# Designing a minibinder against a DUF402 domain-containing protein

The surface this minibinder was modelled to cover is a greasy face of β-strands bordered by loops rich in negative charge. It belongs to the DUF402 domain-containing protein from a Chloroflexota bacterium. Every structure and binding effect described here was computed, and none was measured in a laboratory.

Target sequence: MMKKIRNEMKSIDVIKLDHEGRETFRYQGQVLKQDQDKLVLEAYFGFEEVVVEDLIIIKGDRFVERFYSDRWYNIFEIHAGEDDQLKGWYCNIGHPAVFENGSVSYRDLALDLLVYPDGRQVVLDEDEFATLDVSEEIKQQARQGLRELQTYIERIRKDLS

Starting binder sequence: NEIMEVIDKLFKASKDPDFRKQLSRIIYLIMFKGEIDDKKIEIAEKLLKKYSGNPEVRRLLIQLIELMKEKKNR

Structure prediction before any mutation:
Amino acid sequence: MMKKIRNEMKSIDVIKLDHEGRETFRYQGQVLKQDQDKLVLEAYFGFEEVVVEDLIIIKGDRFVERFYSDRWYNIFEIHAGEDDQLKGWYCNIGHPAVFENGSVSYRDLALDLLVYPDGRQVVLDEDEFATLDVSEEIKQQARQGLRELQTYIERIRKDLS
Amino acid sequence: NEIMEVIDKLFKASKDPDFRKQLSRIIYLIMFKGEIDDKKIEIAEKLLKKYSGNPEVRRLLIQLIELMKEKKNR
């Protein structure tokens, strides 16, 4: 007898932290791939609807989430639950992810990047980021991370097309 | 999750596009944007004031705001 879950994916807790390291949200995903400094997992959107600029996310949409222990961002690739068509990418700027037994955590820094399938990019919450109570060194790491993400995500986008 | 259940009921209670857009913003703030704080609760309270004329929406928003306050206090 074959157990689909046992043979295909492992469950992992995803723990979002604020800039002070306090847990703000957690959910479970299924591990798709894990390397030394990269984790790819899958999760499904559980709320009725969220609208972020021109991106509409609804219950059942599939998130493919990429976390990095050596980069100041993560990447959430969003597919329609109905037909798996690409909707876009929502990317958090934050401290590099921490991988532990059964969990991945990251400290969010308010700044986000939204990328549409046609390559249009929108930087979100710059005003919240500007007033965030963290050191200037951390803010500069976050800005550098955003610049690196803006370049890297274009490679990901072109590889899917 | 009690907050998620109340939000789902709110979506069913009103099909007003402006209301649903603002409600979606609250979900975005809870799920994507860190800890529930006074500014996020204030956004929900403004929504309550604007839509208090619909009794079901009013009742559910009061419930939502109380749940948000409870989570803020841990």

On the target, Phe25, Phe45, Val50, Val52, Phe63 and Tyr90 supply much of the nonpolar face. Asp18, Asp108, Asp112, Asp125 and Glu128 bring acidity on one side, and Glu48 and Glu49 on another. Lys16 is a basic exception. The binder is a small helical bundle that addresses this site mainly with helix 1, helix 2 and the loop after helix 2. The starting binder could not be placed reliably on the target, so its contacts cannot be described. It served as the first parent.

## 1. F11R and F32M

Two aromatic residues of the binder were replaced: Phe11 in helix 1 by arginine, and Phe32 near the end of helix 2 by methionine. What either phenylalanine touched was unresolved in the parent. The design came out behind in the prediction, and the parent was kept. The new side chains could not be placed dependably either. Both substitutions removed an aromatic ring, which may have mattered, but their shares cannot be separated.

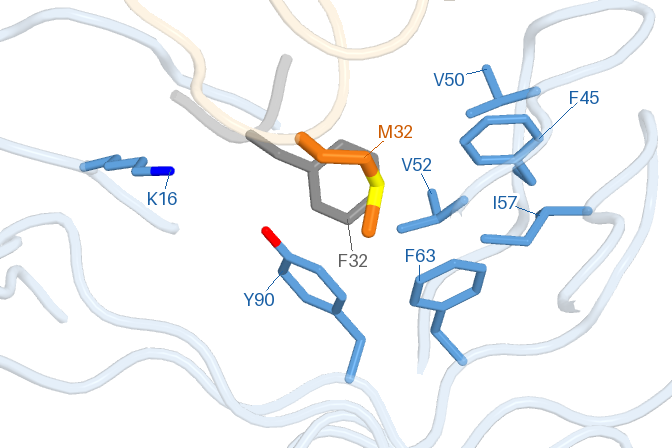
Close-up of F32M near target residues Phe45, Val50, Phe63 and Tyr90, with the old side chain gray, the new one orange and the target's residues blue. These views use one predicted model apiece and draw its polar contacts as dashes; the text counts only contacts that most of the models share.

## 2. F32M and R74Y

F32M was tried again, this time with R74Y at the binder's C-terminal end, where a positive charge gave way to an aromatic ring. The parent offered no dependable contacts for either position. The pair was predicted to weaken binding, so the parent stayed. Contacts remained unresolved afterward. Methionine is nonpolar but lacks the flat ring of phenylalanine, a possible handicap at position 32, though R74Y may have contributed.

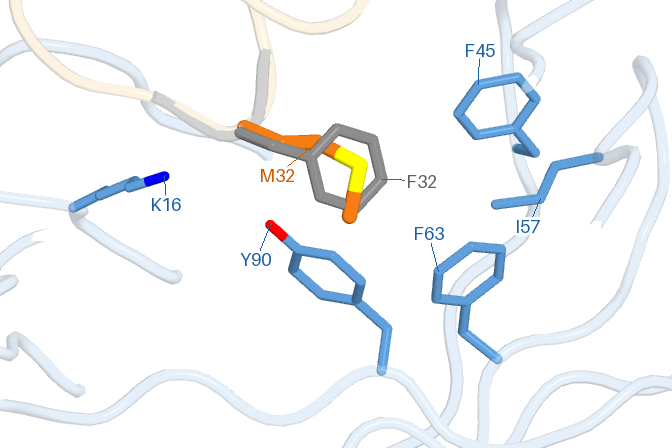
Close-up of F32M with target residues Lys16, Phe45, Ile57, Phe63 and Tyr90.

## 3. R20E and E35D

R20E reversed a charge in helix 2, while E35D kept the negative charge in the following loop but shortened its side chain. Neither original residue had an assignable partner on the target. The predicted effect was neutral, and the parent was retained. With both new residues still lacking a trustworthy placement, the contacts do not show whether the substitutions were harmless or offset each other.

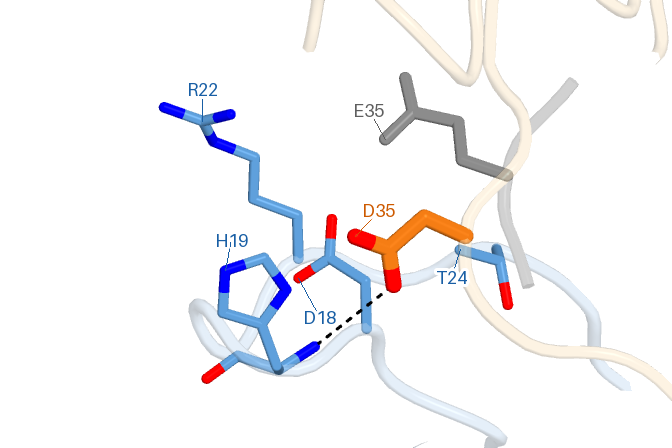
Close-up of E35D with target residues Asp18, His19, Arg22 and Thr24.

## 4. E2K

At the beginning of helix 1, Glu2 became lysine, turning a negative charge positive. The parent gave no reliable view of Glu2's surroundings. This substitution was predicted to be tolerated, with essentially no change, and was not carried forward. Lys2 had no dependable contact either. A position remote from the target would explain the indifference, but the uncertain placement keeps that tentative.

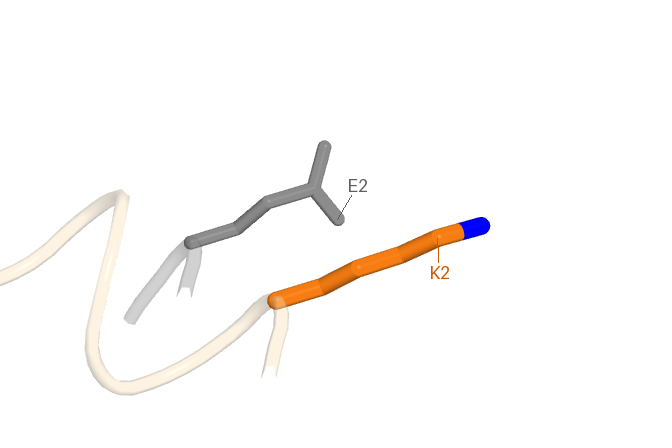
Close-up of E2K, with no target residue close enough to be drawn.

## 5. F11K

Position 11 was changed alone, from phenylalanine to lysine. This exchanged an aromatic ring for a flexible, positively charged chain, with the old contacts still unresolved. The design matched its parent in the prediction, and the parent remained in place. Lys11 now lay against the target's Glu48. Opposite charges would suit each other there, perhaps compensating for the lost ring.

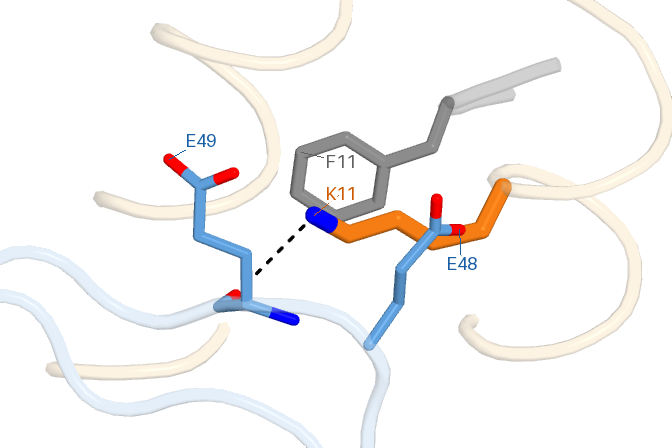
Close-up of F11K with target residues Glu48 and Glu49.

## 6. D37K

In the loop after helix 2, Asp37 was replaced by lysine, another reversal from negative to positive. Asp37 had no contact that could be assigned in the parent. The substitution was predicted to be highly advantageous, and this design became the new parent. Yet Lys37 itself held no steady contact with the target. A plausible reason is broader charge matching: this loop faces an acidic part of the target, where aspartate would be repelled and lysine attracted.

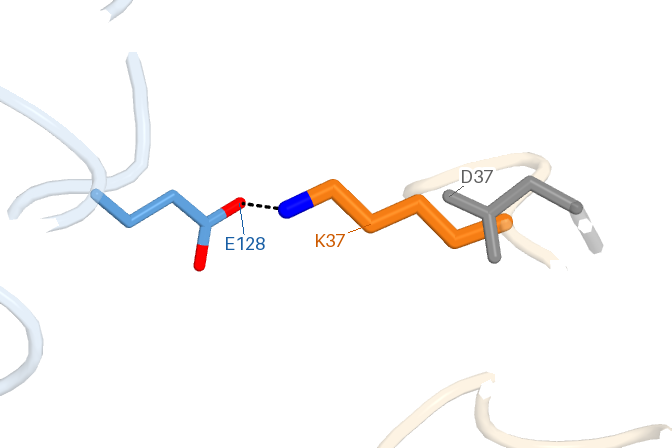
Close-up of D37K with target residue Glu128.

## 7. F11W and K33Q

The next design enlarged the ring at position 11 with tryptophan and replaced Lys33, in the loop, with neutral glutamine. In the parent, Phe11 lay against the target's Glu48. The side chain of Lys33 hydrogen-bonded to the backbone of Ala110 and formed salt bridges with Asp112 and Asp125. The pair came out far ahead in the prediction and became the new parent.

Trp11 reached both Glu48 and Glu49. Gln33 kept the bond to Ala110's backbone and replaced the salt bridges with hydrogen bonds to the same two aspartates. Elsewhere, Lys37 gained a salt bridge with the target's Asp18, while binder residues Asp8 and Arg20 lost theirs with Lys59 and Glu48. Trp11's wider reach may have helped, but the gain belongs to the pair.

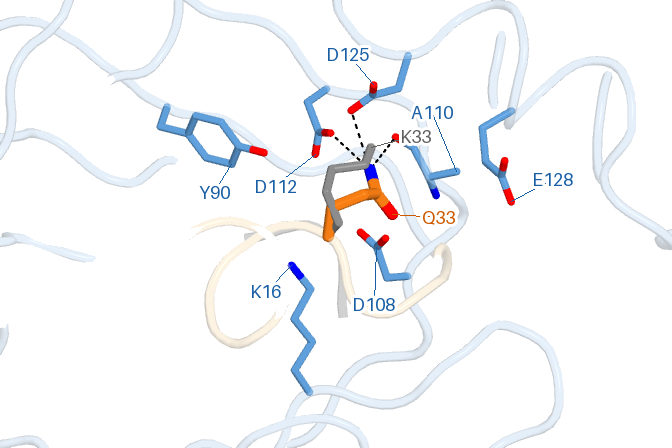
Close-up of K33Q with target residues including Ala110, Asp112, Asp125 and Glu128.

## 8. M31Q

Met31, in helix 2, was exchanged for glutamine, similar in length but polar. The methionine had rested against Phe25 and Phe45 of the target. The prediction put this design far behind, and the parent was kept. Gln31 still touched both phenylalanines and added Phe47, while its backbone hydrogen-bonded to Lys16. Burying a polar amide among aromatic rings is the likely cost. Lys37 also lost its salt bridge with Asp18.

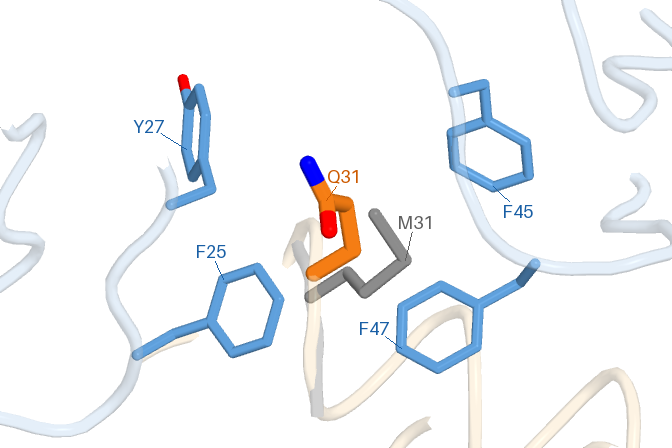
Close-up of M31Q with target residues Phe25, Tyr27, Phe45 and Phe47.

## 9. E35I and K71V

Two charged residues gave way to nonpolar ones. Glu35 had contacted Asp18, His19, Ala110 and Leu132 on the target, with hydrogen bonds to His19's side chain and backbone, despite the nearby negative charge of Asp18. Lys71, in helix 4, had hydrogen-bonded to the backbone of Thr24. The combination was predicted to be damaging, so the parent stayed.

Ile35 still touched Asp18, Ala110 and Leu132, and added Asp108 and Leu109. Val71 kept only a marginal contact with Glu23 and Thr24. Neither isoleucine nor valine can form side-chain hydrogen bonds, a probable weakness of the pair.

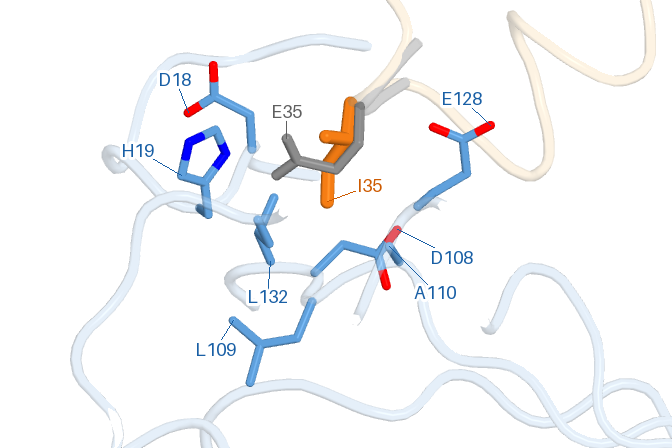
Close-up of E35I with target residues including Asp18, His19, Ala110 and Leu132.

## 10. M31I and Q33K

Met31, against Phe25 and Phe45, became the branched but still nonpolar isoleucine. Gln33, bonded to Ala110's backbone and to Asp112 and Asp125, returned to lysine. Together the substitutions had a strongly negative predicted effect, and the parent was retained.

Lys33 recovered its salt bridges with both aspartates, and Ile31 touched Phe25, Phe45 and Phe47. Glu35, however, lost its hydrogen bonds to His19. The local contacts look favorable, so they do not explain the size of the loss or show which substitution caused it.

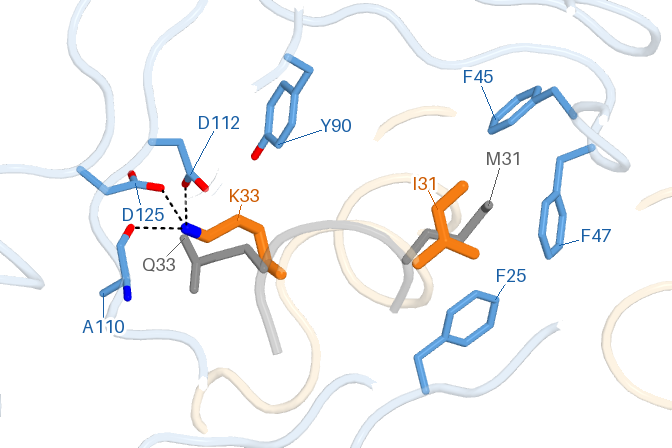
Close-up of Q33K and M31I with target residues including Phe25, Phe45, Asp112 and Asp125.

## 11. S24G

Ser24, in helix 2, was reduced to glycine. Its side chain had hydrogen-bonded to the backbone of the target's Glu49. The design came out behind in the prediction, leaving the parent in place. Gly24 made only faint contact with Glu49 and Val50. Glycine has no hydroxyl with which to replace the lost hydrogen bond, and it can also loosen a helix. Either could account for the result.

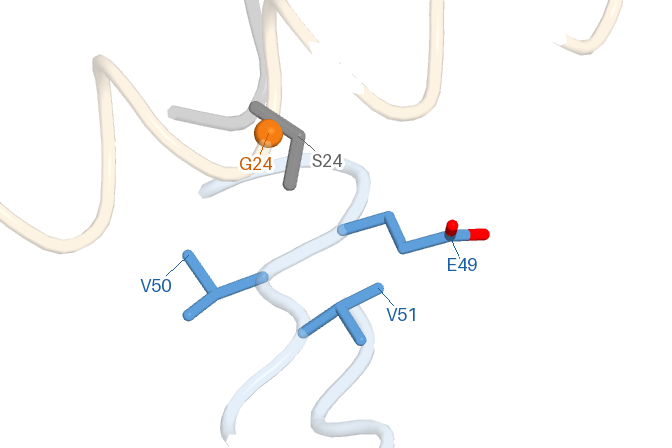
Close-up of S24G with target residues Glu49, Val50 and Val51.

## 12. W11R and E35I

Trp11, resting on Glu48 and Glu49, became arginine, which offered those acids a positive charge. E35I was tried again, removing the side chain that hydrogen-bonded to His19. The pair was predicted to weaken binding greatly, and the parent was kept.

Arg11 did form a salt bridge with Glu49 and still touched Glu48. Ile35 retained contact with His19 and Leu132 but not the hydrogen bonds. The new salt bridge evidently did not make up for what the pair lost, perhaps including the tryptophan's broad nonpolar surface.

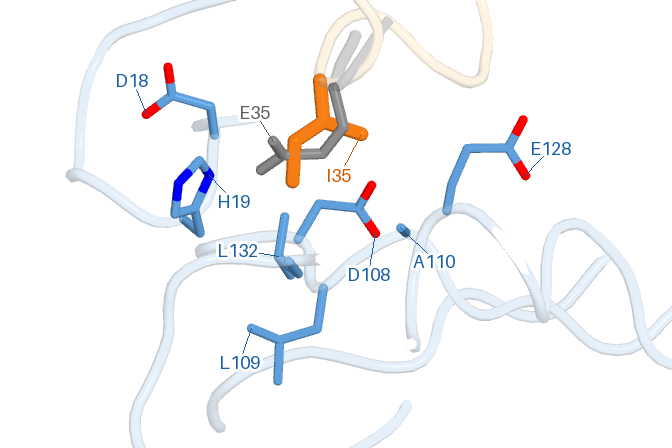
Close-up of E35I with target residues including Asp18, His19, Leu109 and Leu132.

## 13. W11Y and G34L

Trp11 was replaced by tyrosine, a smaller aromatic residue with a hydroxyl. Gly34, which had only grazed the target's Thr24, became the much bulkier leucine. This design fell far behind its parent in the prediction and was set aside.

Tyr11 hydrogen-bonded to Glu49's backbone, and Leu34 touched Asp18, His19, Asp108, Ala110 and Leu132. Meanwhile, the binder's Tyr28 lost its hydrogen bond to Tyr90, Phe32 lost its backbone bond to Lys16, and Gln33 lost its bond to Ala110. Leucine's bulk in a tight loop may have shifted its neighbors, though W11Y could share the blame.

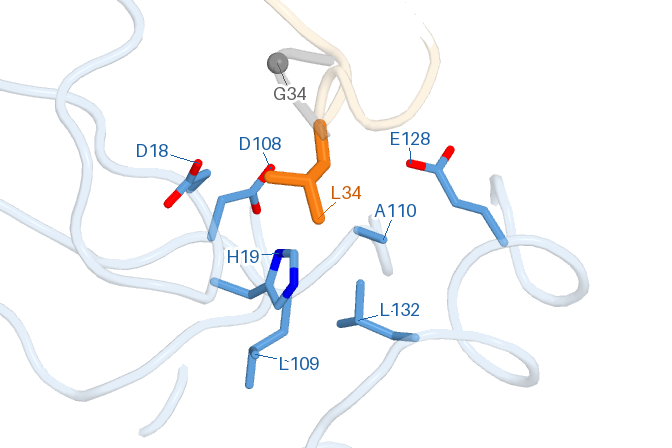
Close-up of G34L with target residues including Asp18, His19, Ala110 and Leu132.

## 14. F32W and E35H

Phe32 had sat among Phe45, Ile57, Phe63 and Tyr90, with its backbone hydrogen-bonded to Lys16. Tryptophan enlarged that ring system, while histidine took the place of Glu35 beside Asp18 and His19. The pair was predicted to be severely damaging, and the parent remained.

Trp32 preserved the contacts of Phe32, but His35 kept only Ala110. Gln33 also lost its bond to Ala110's backbone. The lost contacts around the loop offer a likely reason, although strain from the larger ring cannot be excluded.

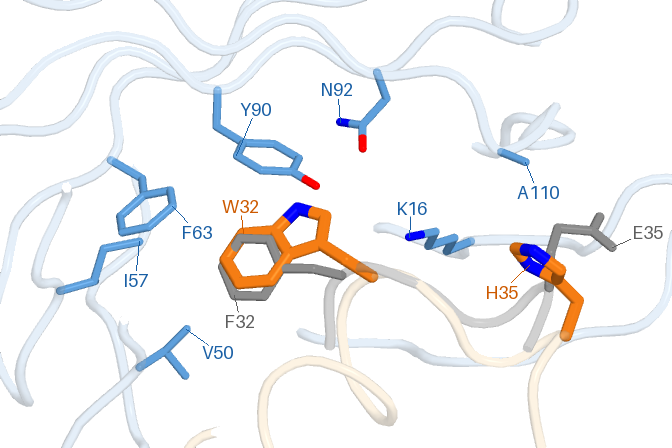
Close-up of F32W and E35H with target residues including Lys16, Phe63, Tyr90 and Ala110.

## 15. D38E

Asp38, at the start of helix 3, was lengthened by one carbon to glutamate with its charge unchanged. It had no steady contact with the target. Even so, the substitution was predicted to weaken binding, and the parent was retained. Glu38 made no steady contact either. Nearby, Gln33 lost its hydrogen bonds to Ala110's backbone and Asp112. An indirect effect on the loop is possible, but the contacts do not establish its cause.

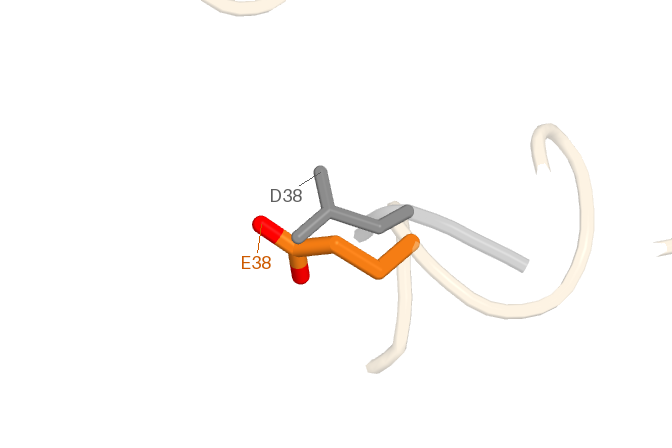
Close-up of D38E, with no target residue close enough to be drawn.

## 16. I30V and E35D

Ile30, which touched Phe25 from helix 2, was trimmed to valine. Glu35, with its contacts to His19, Ala110 and Leu132, was shortened to aspartate. The prediction placed this design behind, so the parent stayed.

Val30 made only slight contact with Thr24 and Phe25. Asp35 ended up near the like-charged Glu128, and Lys37 lost its salt bridge with Asp18. Both new side chains are shorter, so reduced reach is a reasonable explanation for the pair.

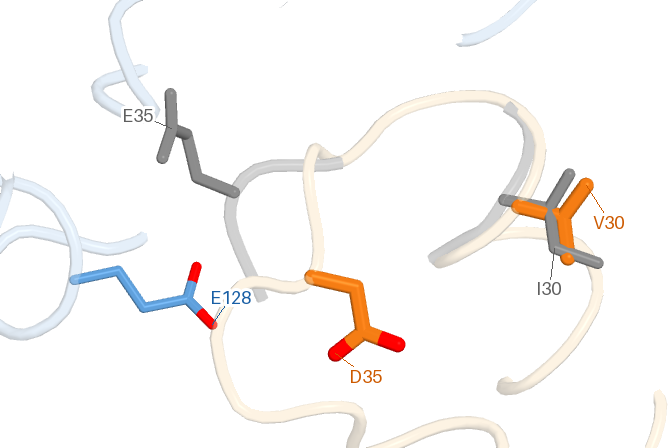
Close-up of E35D and I30V near target residue Glu128, with the old binder laid onto the new pose.

## 17. F32Y and E35D

Tyrosine was placed at position 32, adding a hydroxyl to the ring that had touched Phe45, Ile57, Phe63 and Tyr90. E35D again shortened the loop's acidic side chain. Together they were predicted to be strongly damaging, and the parent was kept.

Tyr32 touched Phe76 and Tyr90 but no longer Phe45, Ile57 or Phe63. Its backbone bonded to Lys16 and Tyr90, while Asp35's backbone bonded to Glu128. The added hydroxyl probably fitted the nonpolar surroundings poorly, with E35D as a possible second cost.

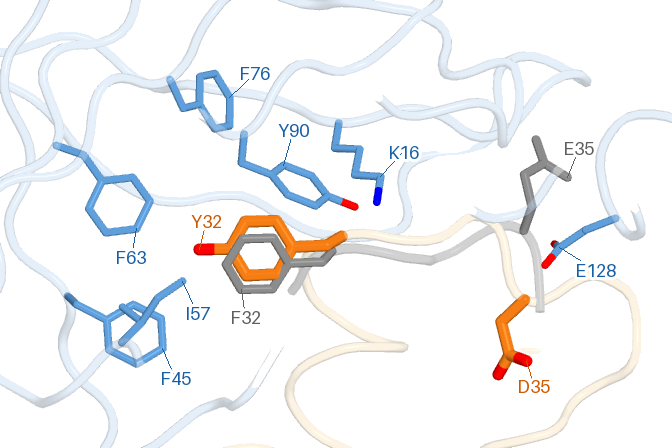
Close-up of F32Y and E35D with target residues including Phe45, Phe63, Phe76, Tyr90 and Glu128.

## 18. M4I and I27M

Two nonpolar residues were altered without adding polarity or charge. Met4, in helix 1, had touched Phe47 and became isoleucine. Ile27, in helix 2, had touched Phe47 and Val50 and became methionine. The design came out ahead in the prediction and became the new parent.

Ile4 now touched Phe25, Met27 stayed on Phe47, and the binder's Phe32 gained contact with Val50. A better fit between nonpolar surfaces is the likely reason, but the substitutions were not tested separately.

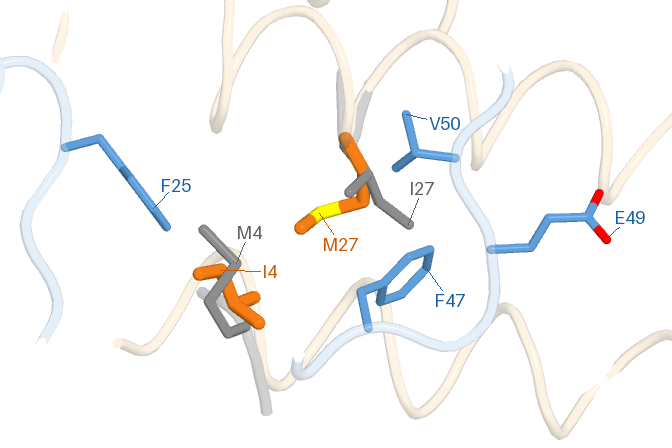
Close-up of I27M and M4I with target residues Phe25, Phe47, Glu49 and Val50.

## The final design

The last parent was the best design overall. It carried M4I, F11W, I27M, K33Q and D37K, and was predicted to bind far better than the starting binder, with a confidently modelled interface.

Final binder sequence: NEIIEVIDKLWKASKDPDFRKQLSRIMYLIMFQGEIKDKKIEIAEKLLKKYSGNPEVRRLLIQLIELMKEKKNR

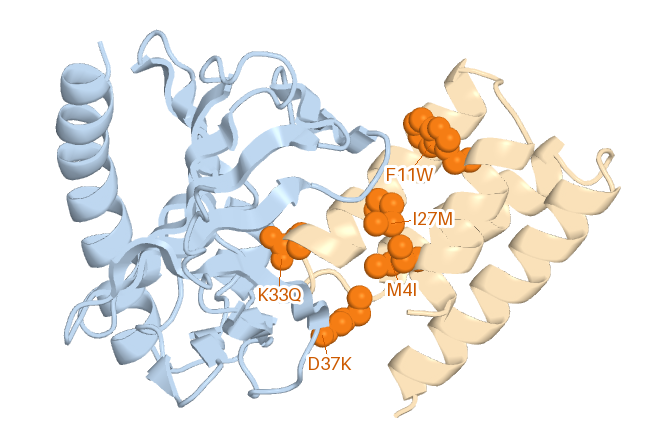
The whole final complex, with the target pale blue, the binder pale orange and the side chains that differ from the start shown as orange spheres.

## What this target wants from a binder

The predictions favor a nonpolar ridge along helices 1 and 2. Ile4, Ile30 and Met31 meet Phe25, while Ile7, Trp11 and Met27 meet Phe47. Met31 also reaches Phe45. Its change to glutamine alone was strongly unfavorable, a clear warning against polarity there. Phe32 is the aromatic anchor among Phe45, Val50, Phe63 and Tyr90. Methionine, tryptophan and tyrosine all appeared in weaker designs, though always with another substitution. Tyr28, never varied, adds contacts with Val50, Val52 and Tyr90 and a hydrogen bond to Tyr90.

Polar groups are favored where they have defined partners. Ser24 bonds to the target's backbone at Glu49 and Val51, and its loss to glycine alone was unfavorable. Gln33 reaches Ala110's backbone, Asp112 and Asp125. Lysine can also meet those acids, but its return came with M31I in a much weaker design. Lys37 suits the acidic border and pairs with Asp18; replacing aspartate there gave a large predicted gain by itself.

Glu35 is less intuitive, since it sits near Asp18 yet bonds to His19. No replacement improved on it, but none was tested alone. Trp11 also seems worth keeping, with the same reservation about paired substitutions. Overall, the predictions advise against polar groups facing the phenylalanines, negative charge at position 37, and casual changes to the loop and its edges, where even D38E was unfavorable without a clear contact-based reason.